# Mutating a nanobody against a plasmid stabilization protein

The target is a plasmid stabilization protein from Pseudomonadota: MNYRIRFHPLVARDLDAIARWILDYAGPDAAARKLGEIEAAIATLKAMPHKGSLRDEIAPGLRAIPAGRKAVIAFVVDDDQREVLIYAVTYGGADWAMRSSARSR

The starting nanobody, numbered sequentially along its chain: EVQLVESGGGLVQPGRSLTLSCAASGFTLSILGSGWYRQAPGKQRELVAAIRLGETDYADSVKGRFTISRDNAKNSIYLQMNSLRPEDTALYYCARQGQALDDEFDVWGQGTQVTVSS

Predicted complex (target, then binder):
């Protein structure tokens, strides 16, 4: 029943940037906590892949969910393969719609 | 700088235990897949254990004996190796997985030697 989670290759850079920003601003415990919130939100998509609002106007099938306060996870669901592809993770108002649109092509 | 640094290897007798550590710097391990690989002389590198989004996967040869864990605050993963056998002798590498288990690995450490011998 669970869906497999996959990451667009550039999500690693998204996460590195988020971790560096929070580490510099608020220290390692705060960075670890926010990354944990992001991980937990992504993990919910294994069992509940169709969460969030559908934003087809940005990219076909695109959905987004929050991860705590300042983070957004953008993803698409492939029901035939039972997979969720994470397109982008953003923090602090960065434009997840722009990143998702660019990465869907 | 982007690095993975393994430590904790050594020479041990069969039946004993070791804990390997892998510390990441310059990037985060926390939610991208990461894991332990090993390569014995004359053999291909093989996956030993992986952790991703709270799920673990183990090679059949180590199930029940090895445990992978992650400490997000220390940006580190660990491999607890119990009941070691001579066939566990290998160079053990830490690596970051980018996507699903069969996807490319984009960061590797230099390895730490584990030798299990009488």
């Amino acid at each position: 029943m669970n869906y497999r989670i996959r990451f667009h290759p550039l999500v690693a850079r998204d996460l590195d940037a988020i971790a560096r920003w929070i580490l510099d601003y608020a220290g390692p415990d705060a960075a670890a906590r926010k990354l944990g919130e992001i991980e937990a939100a992504i993990a919910t998509l294994k069992a509940m892949p169709h969460k969030g609002s559908l934003r087809d106007e940005i990219a076909p099938g695109l959905r987004a969910i929050p991860a705590g306060r300042k983070a957004v996870i953008a993803f698409v669901v492939d029901d035939d393969q039972r997979e969720v592809l994470i397109y982008a993770v953003t923090y602090g108002g960065a434009d997840w719609a722009m990143r998702s649109s660019a990465r869907s092509r | 700088e982007v690095q993975l640094v393994e430590s904790g290897g050594g020479l041990v007798q069969p039946g004993r235990s070791l804990t390997l550590s892998c510390a990441a710097s310059g990037f985060t391990l926390s939610i991208l897949g990461s894991g332990w690989y090993r390569q014995a002389p004359g053999k291909q590198r093989e996956l030993v254990a992986a952790i991703r989004l709270g799920e673990t996967d183990y090679a059949d040869s180590v199930k029940g004996r090895f445990t992978i864990s992650r400490d997000n605050a220390k940006n580190s993963i660990y491999l607890q190796m119990n009941s070691l056998r001579p066939e566990d002798t290998a160079l053990y590498y830490c690596a970051r997985q980018g996507q699903a288990l069969d996807d490319e690995f984009d960061v590797w450490g230099q390895g730490t030697q584990v030798t299990v011998s009488s």

All structures, and every gain, loss or tie in binding, are computed rather than measured.

## 1. Arg52Glu

Problem: Could Arg52Glu, in CDR2, cost the starting binder some of its grip on the target?

Solution: Yes, the predicted grip loosens greatly. Arg52 hydrogen-bonds to the backbone of target Ile5, whereas the variant cannot be placed reliably on the target. Glutamate cannot donate that bond, which may matter in this sequence background. The starting design remains the current lead.

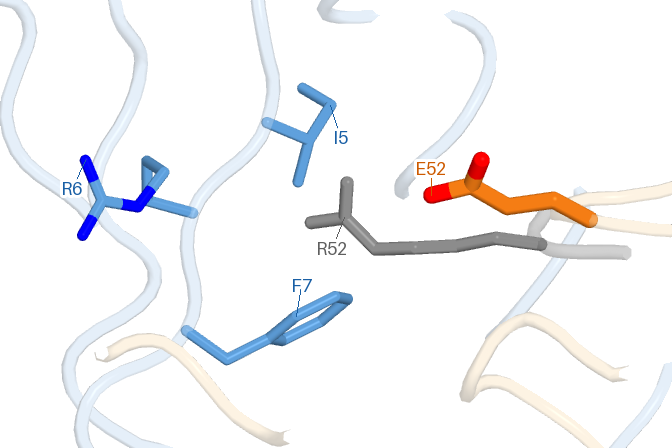
Arg52Glu beside target Ile5, Arg6 and Phe7, with the old side chain gray, the new one orange and target residues blue. Throughout, dashed lines are the polar contacts of just the one model drawn; the description keeps to bonds found in a majority of the models.

## 2. Asp57Thr

Problem: Does the Asp57Thr variant bind more tightly or more loosely than the current lead?

Solution: Neither; it is predicted to bind about as well. This CDR2 position makes no lasting target contact with either side chain, which probably explains the tie. The mutation is set aside.

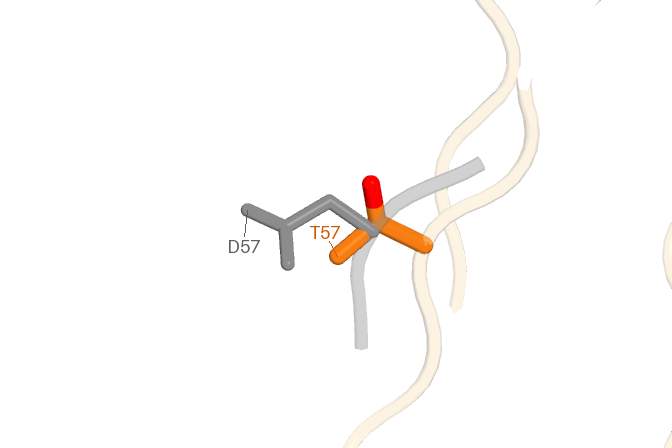
Asp57Thr, with no target residue near enough to draw.

## 3. Ser30Ala, Ile31Gly, Leu32Lys, Glu55Val

Problem: Is this combination an upgrade over the current lead?

Solution: No, it is a large predicted downgrade. In the lead's CDR1, Ser30 rests against target Leu35, Ile31 against target Leu15, Ile38 and Glu39, and Leu32 against target Phe7. In CDR2, Glu55 forms a salt bridge with target Lys46. The variant has no dependable binding geometry. Losing both nonpolar surface and a charge pair is a plausible cause, though no single mutation can be blamed.

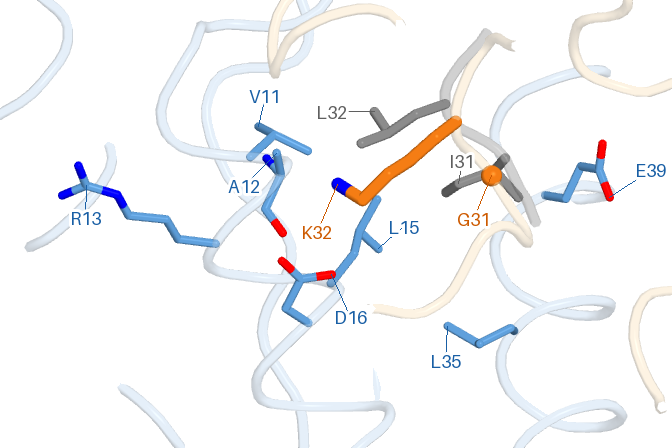
Ile31Gly and Leu32Lys, laid onto the earlier design's pose, near target Ala12, Leu15, Leu35 and Glu39.

## 4. Arg96Gln

Problem: What is the effect of Arg96Gln on binding?

Solution: Negative, by prediction. Arg96, in CDR3, only grazes target Ala12, yet the variant's placement becomes uncertain. So light a contact explains little, although the arginine may also complement nearby target Asp16.

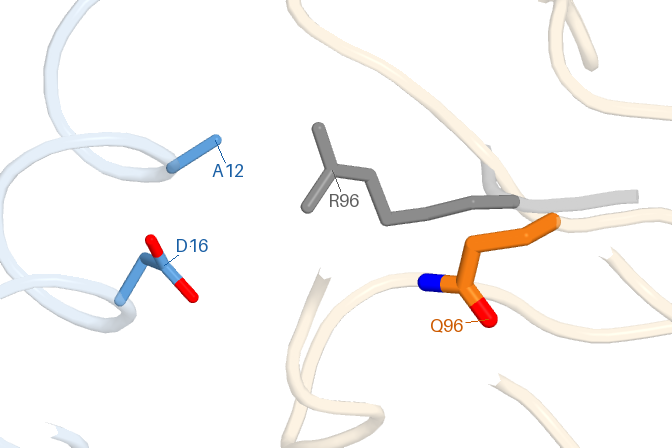
Arg96Gln near target Ala12 and Asp16.

## 5. Arg52Trp

Problem: Could Arg52Trp weaken the binder's hold?

Solution: Yes, the modelled hold weakens sharply. The lead's hydrogen bond from Arg52 to the backbone of target Ile5 gives way to a complex with no settled arrangement. A bulky, rigid ring may fit poorly where flexible arginine reaches the target.

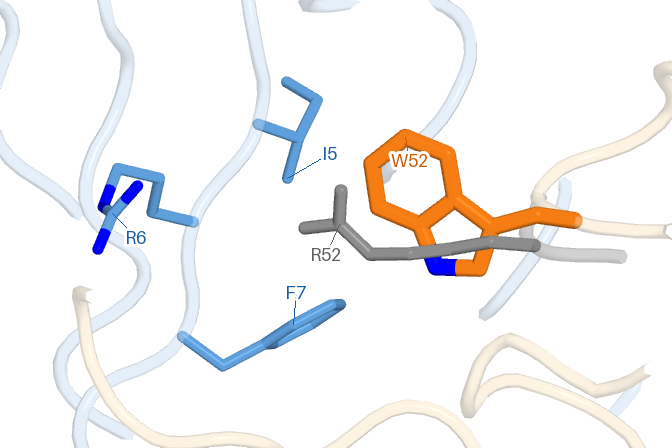
Arg52Trp beside target Ile5, Arg6 and Phe7.

## 6. Phe27Asn

Problem: Would you expect tighter or looser binding from Phe27Asn, in CDR1?

Solution: Neither; computed binding is about the same. Phe27 brushes target Asp16, while Asn27 makes a backbone hydrogen bond with it, and binder Thr28 loses its own. Binder Ile31 gains contact with target Leu35, and binder Leu101 gains a backbone hydrogen bond to target Arg6 and contact with target His8. These shifts bring no clear benefit, and the lead stands.

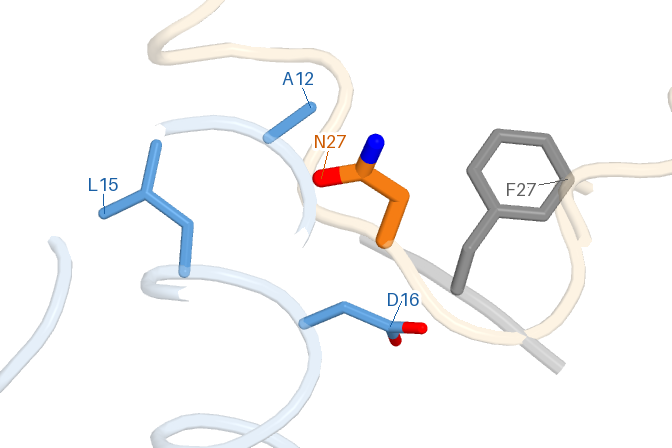
Phe27Asn near target Ala12, Leu15 and Asp16.

## 7. Leu32Tyr

Problem: Is Leu32Tyr an upgrade for binding?

Solution: No, it is a predicted downgrade. Leu32 lies against target Phe7, but with tyrosine no trustworthy binding mode emerges. The larger ring and its polar hydroxyl may suit this nonpolar spot less well.

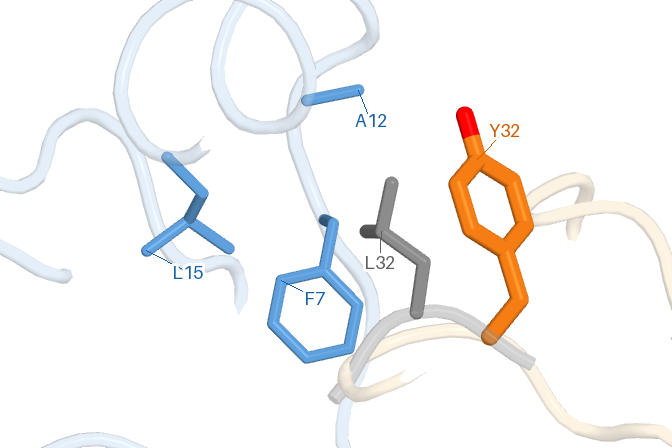
Leu32Tyr beside target Phe7, Ala12 and Leu15.

## 8. Ser30Lys, Arg52Trp, Gly54Arg, Arg96Lys

Problem: In brief, how do these mutations together affect binding?

Solution: The predicted effect is strongly negative. In the lead, Ser30 touches target Leu35 and Arg52 bonds to the backbone of target Ile5, while Gly54 and Arg96 skim target Glu39 and Ala12, respectively. The variant cannot be positioned with confidence. Arg52Trp is very damaging alone, so it may suffice to explain the loss.

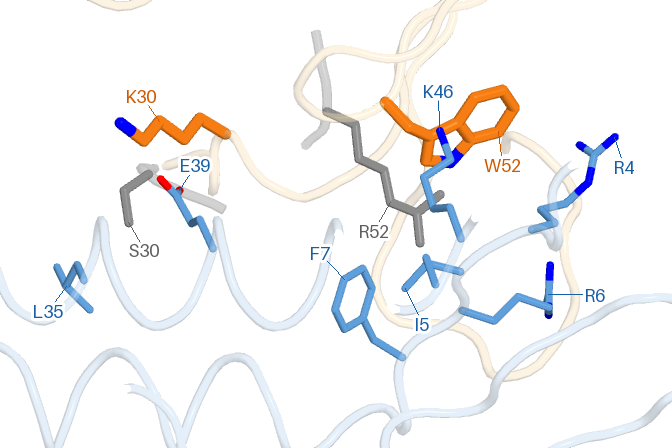
Arg52Trp and Ser30Lys, with target residues including Ile5, Phe7, Leu35 and Glu39.

## 9. Gln97Leu

Problem: Could Gln97Leu, in CDR3, cost the binder some grip?

Solution: No, the predicted grip tightens greatly, and this variant becomes the current lead. Neither Gln97 nor Leu97 touches the target consistently. Binder Ile31 gains contact with target Leu35, but it also does so in variant 6 without benefit, so the contacts do not explain the gain. Leucine may act indirectly by steadying the binding loops.

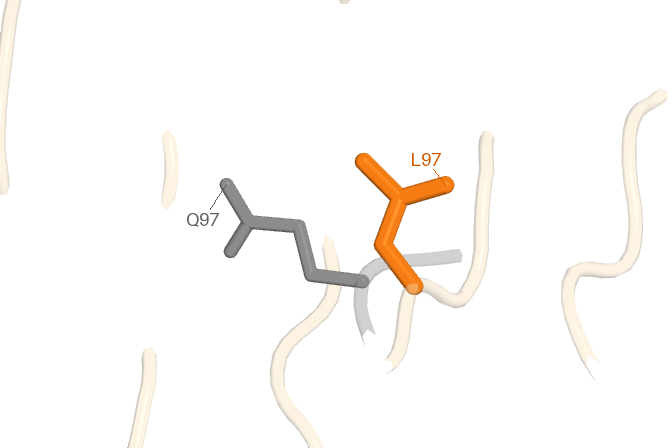
Gln97Leu, with no target residue close enough to show.

## 10. Ser30Leu

Problem: Does Ser30Leu make the current lead bind more tightly or more loosely?

Solution: More tightly, by prediction, and the mutation joins Gln97Leu in the lead. Ser30 by now only skims target Leu35 and Glu39, whereas Leu30 nestles against both. Its longer nonpolar side chain probably covers more of this target helix, including the hydrocarbon stem of the glutamate.

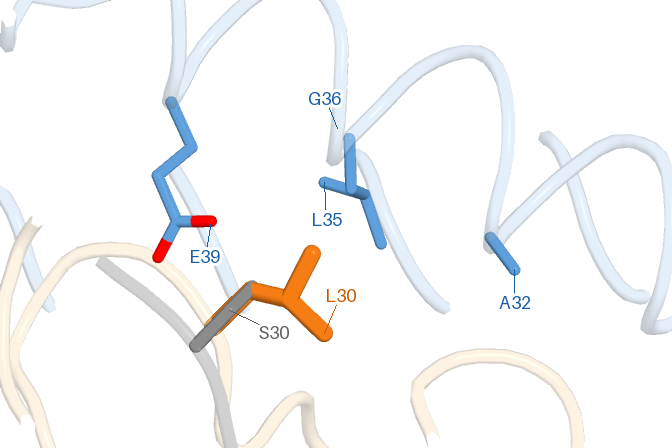
Ser30Leu near target Ala32, Leu35, Gly36 and Glu39.

## 11. Ile31Met, Glu55Trp, Gln99Met, Asp106Ile

Problem: Does this set of mutations upgrade the current lead?

Solution: No, it is a steep computed downgrade. The lead's Ile31 sits among target Phe7, Leu15, Leu35, Ile38 and Glu39, with a backbone hydrogen bond to the last. Its Glu55 pairs with target Lys46, Gln99 lies against target Phe7 and Pro9, and Asp106 has no regular partner. The variant yields no reliable complex. Reshaping position 31 and removing the salt bridge are likely suspects, but neither is isolated.

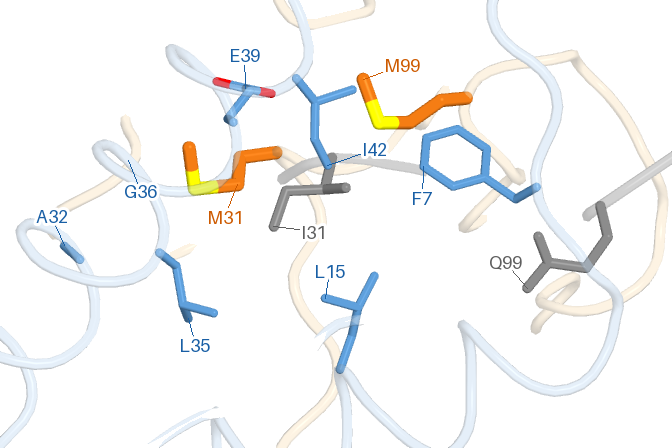
Ile31Met and Gln99Met, laid onto the earlier design's pose, with target Phe7, Leu15, Leu35 and Glu39.

## 12. Phe27Gly, Arg52Glu, Asp57Thr, Glu104Arg

Problem: What is the combined effect on binding?

Solution: Positive, as computed, and all four mutations pass into the current lead. Phe27 grazes target Asp16, and Gly27 grazes both that residue and target Ala19. Arg52 bonds to the backbone of target Ile5 and leans on target Phe7, whereas Glu52 only brushes those two and target Lys46. Binder positions 57 and 104 lack stable contacts before and after.

Elsewhere, binder Thr28 gains contact with target Leu15 and a backbone hydrogen bond to target Asp16, and binder Leu53 settles against target Lys46. These gains may offset what Arg52 supplies, though no mutation can take individual credit. Arg52Glu, so harmful in variant 1, is tolerated in this new context.

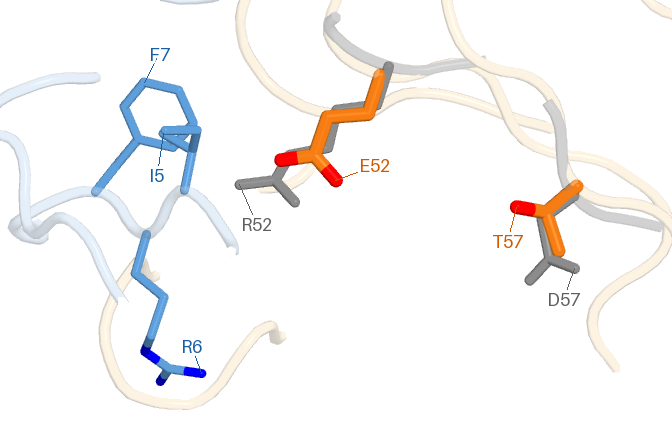
Arg52Glu and Asp57Thr, with target Ile5, Arg6 and Phe7.

## 13. Gly26Glu, Ile31Thr, Leu32Tyr, Leu53Asn

Problem: Could these mutations loosen the binder's grip?

Solution: Yes, the expected grip is far looser. In the lead, Gly26 makes a backbone hydrogen bond to target Arg20, Ile31 fills the patch around target Leu15, Leu35 and Ile38, and Leu32 meets target Phe7, Ala12 and Leu15. Leu53 lies against target Ile5, Ile42 and Lys46. No convincing placement is found for the variant, plausibly because three nonpolar anchors become more polar at once. Leu32Tyr also does harm alone in variant 7.

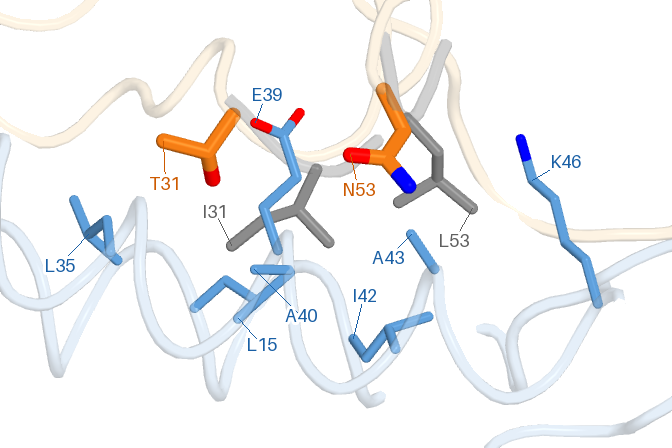
Leu53Asn and Ile31Thr, laid onto the earlier design's pose, near target Leu15, Leu35, Glu39, Ile42 and Lys46.

## 14. Ile31Tyr

Problem: Can you tell whether the Ile31Tyr variant binds more tightly or more loosely than the current lead?

Solution: Far more loosely, according to the prediction. Tyr31 still meets target Phe7, Leu15 and Glu39, but loses isoleucine's contacts with target Leu35 and Ile38 and its backbone hydrogen bond to target Glu39. Binder Thr28 also loses target Ala19 and Leu35, and binder Leu32 loses target Leu15. A new backbone hydrogen bond between binder Gly54 and target Glu39 does not compensate. The ring is probably too large to let CDR1 seat closely.

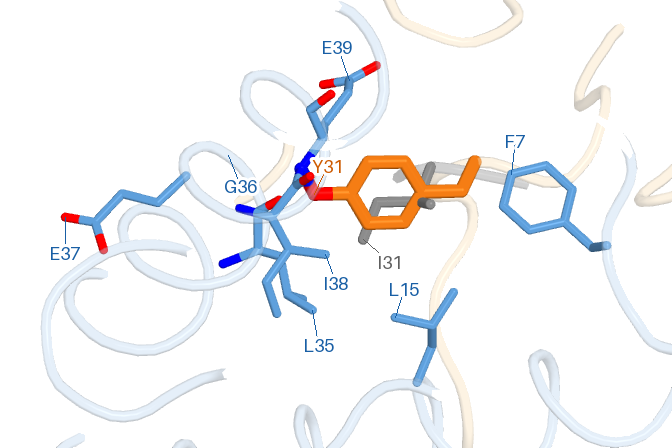
Ile31Tyr among target Phe7, Leu15, Leu35, Ile38 and Glu39.

## 15. Ala100Val

Problem: Is Ala100Val, in CDR3, an upgrade over the current lead?

Solution: No, it is a sideways move in predicted binding and is not kept. Valine retains alanine's backbone hydrogen bond to target Arg6 and adds contact with target Pro9. That extra nonpolar touch apparently contributes little.

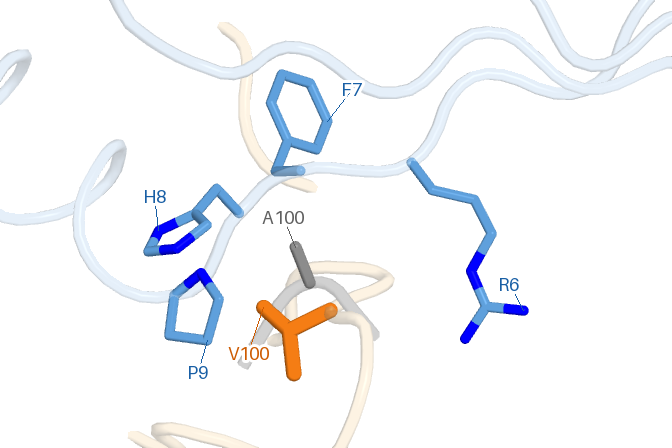
Ala100Val beside target Arg6, Phe7, His8 and Pro9.

## 16. Leu53Asp

Problem: What, in short, is the effect of Leu53Asp on binding?

Solution: Strongly negative, as modelled. Leu53 rests against target Ile5, Ile42 and Lys46, with a backbone hydrogen bond to the lysine. Asp53 trades all this for a salt bridge to that lysine, while binder Glu55 loses its own bridge there and binder Ile31 loses its backbone hydrogen bond to target Glu39. The variant seems to give up hydrophobic burial merely to relocate a charge pair.

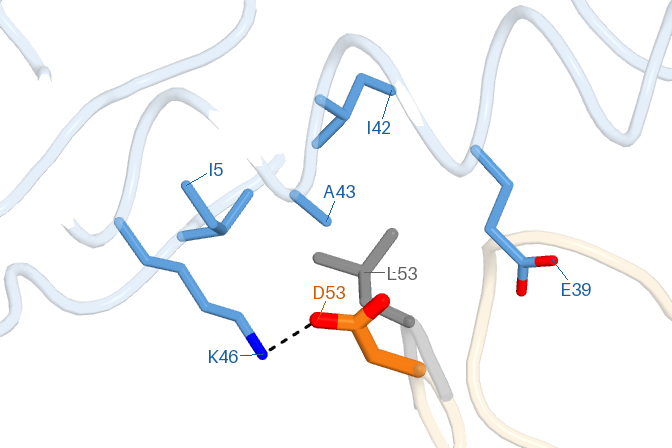
Leu53Asp near target Ile5, Glu39, Ile42 and Lys46.

## The resulting design and what the target wants

The best design is variant 12, which carries Phe27Gly, Ser30Leu, Arg52Glu, Asp57Thr, Gln97Leu and Glu104Arg. It is predicted to bind far better than the start, and its interface is modelled with confidence.

Final sequence: EVQLVESGGGLVQPGRSLTLSCAASGGTLLILGSGWYRQAPGKQRELVAAIELGETTYADSVKGRFTISRDNAKNSIYLQMNSLRPEDTALYYCARLGQALDDRFDVWGQGTQVTVSS

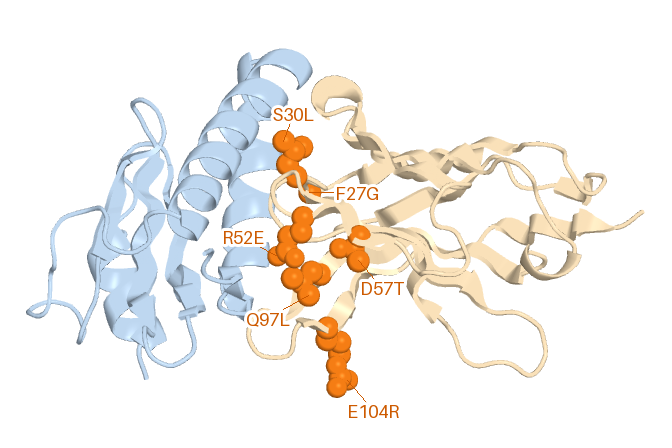
The whole final complex, with the target pale blue, the binder pale orange and side chains that differ from the start as orange spheres.

The predictions favor medium-sized aliphatic side chains at the core: binder Leu30 against target Leu35, Ile31 among target Phe7, Leu15, Leu35 and Ile38, Leu32 against target Phe7, Ala12 and Leu15, and Leu53 against target Ile5 and Ile42. They also favor leucine at binder position 97, for reasons the contacts do not reveal.

Around that core, the favored design pairs binder Glu55, Arg70 and Arg96 with target Lys46, Glu39 and Asp16, respectively. Backbone hydrogen bonds join binder Gly26 to target Arg20, Thr28 to target Asp16, and Ala100 and Leu101 to target Arg6. Binder positions 27, 57 and 100 accept the substitutions tried, while position 52 depends on context.

The predictions argue against tyrosine at binder positions 31 and 32, tryptophan at 52 and glutamine at 96, and against exchanging the nonpolar anchor at 53 for aspartate, even with an opposite charge within reach.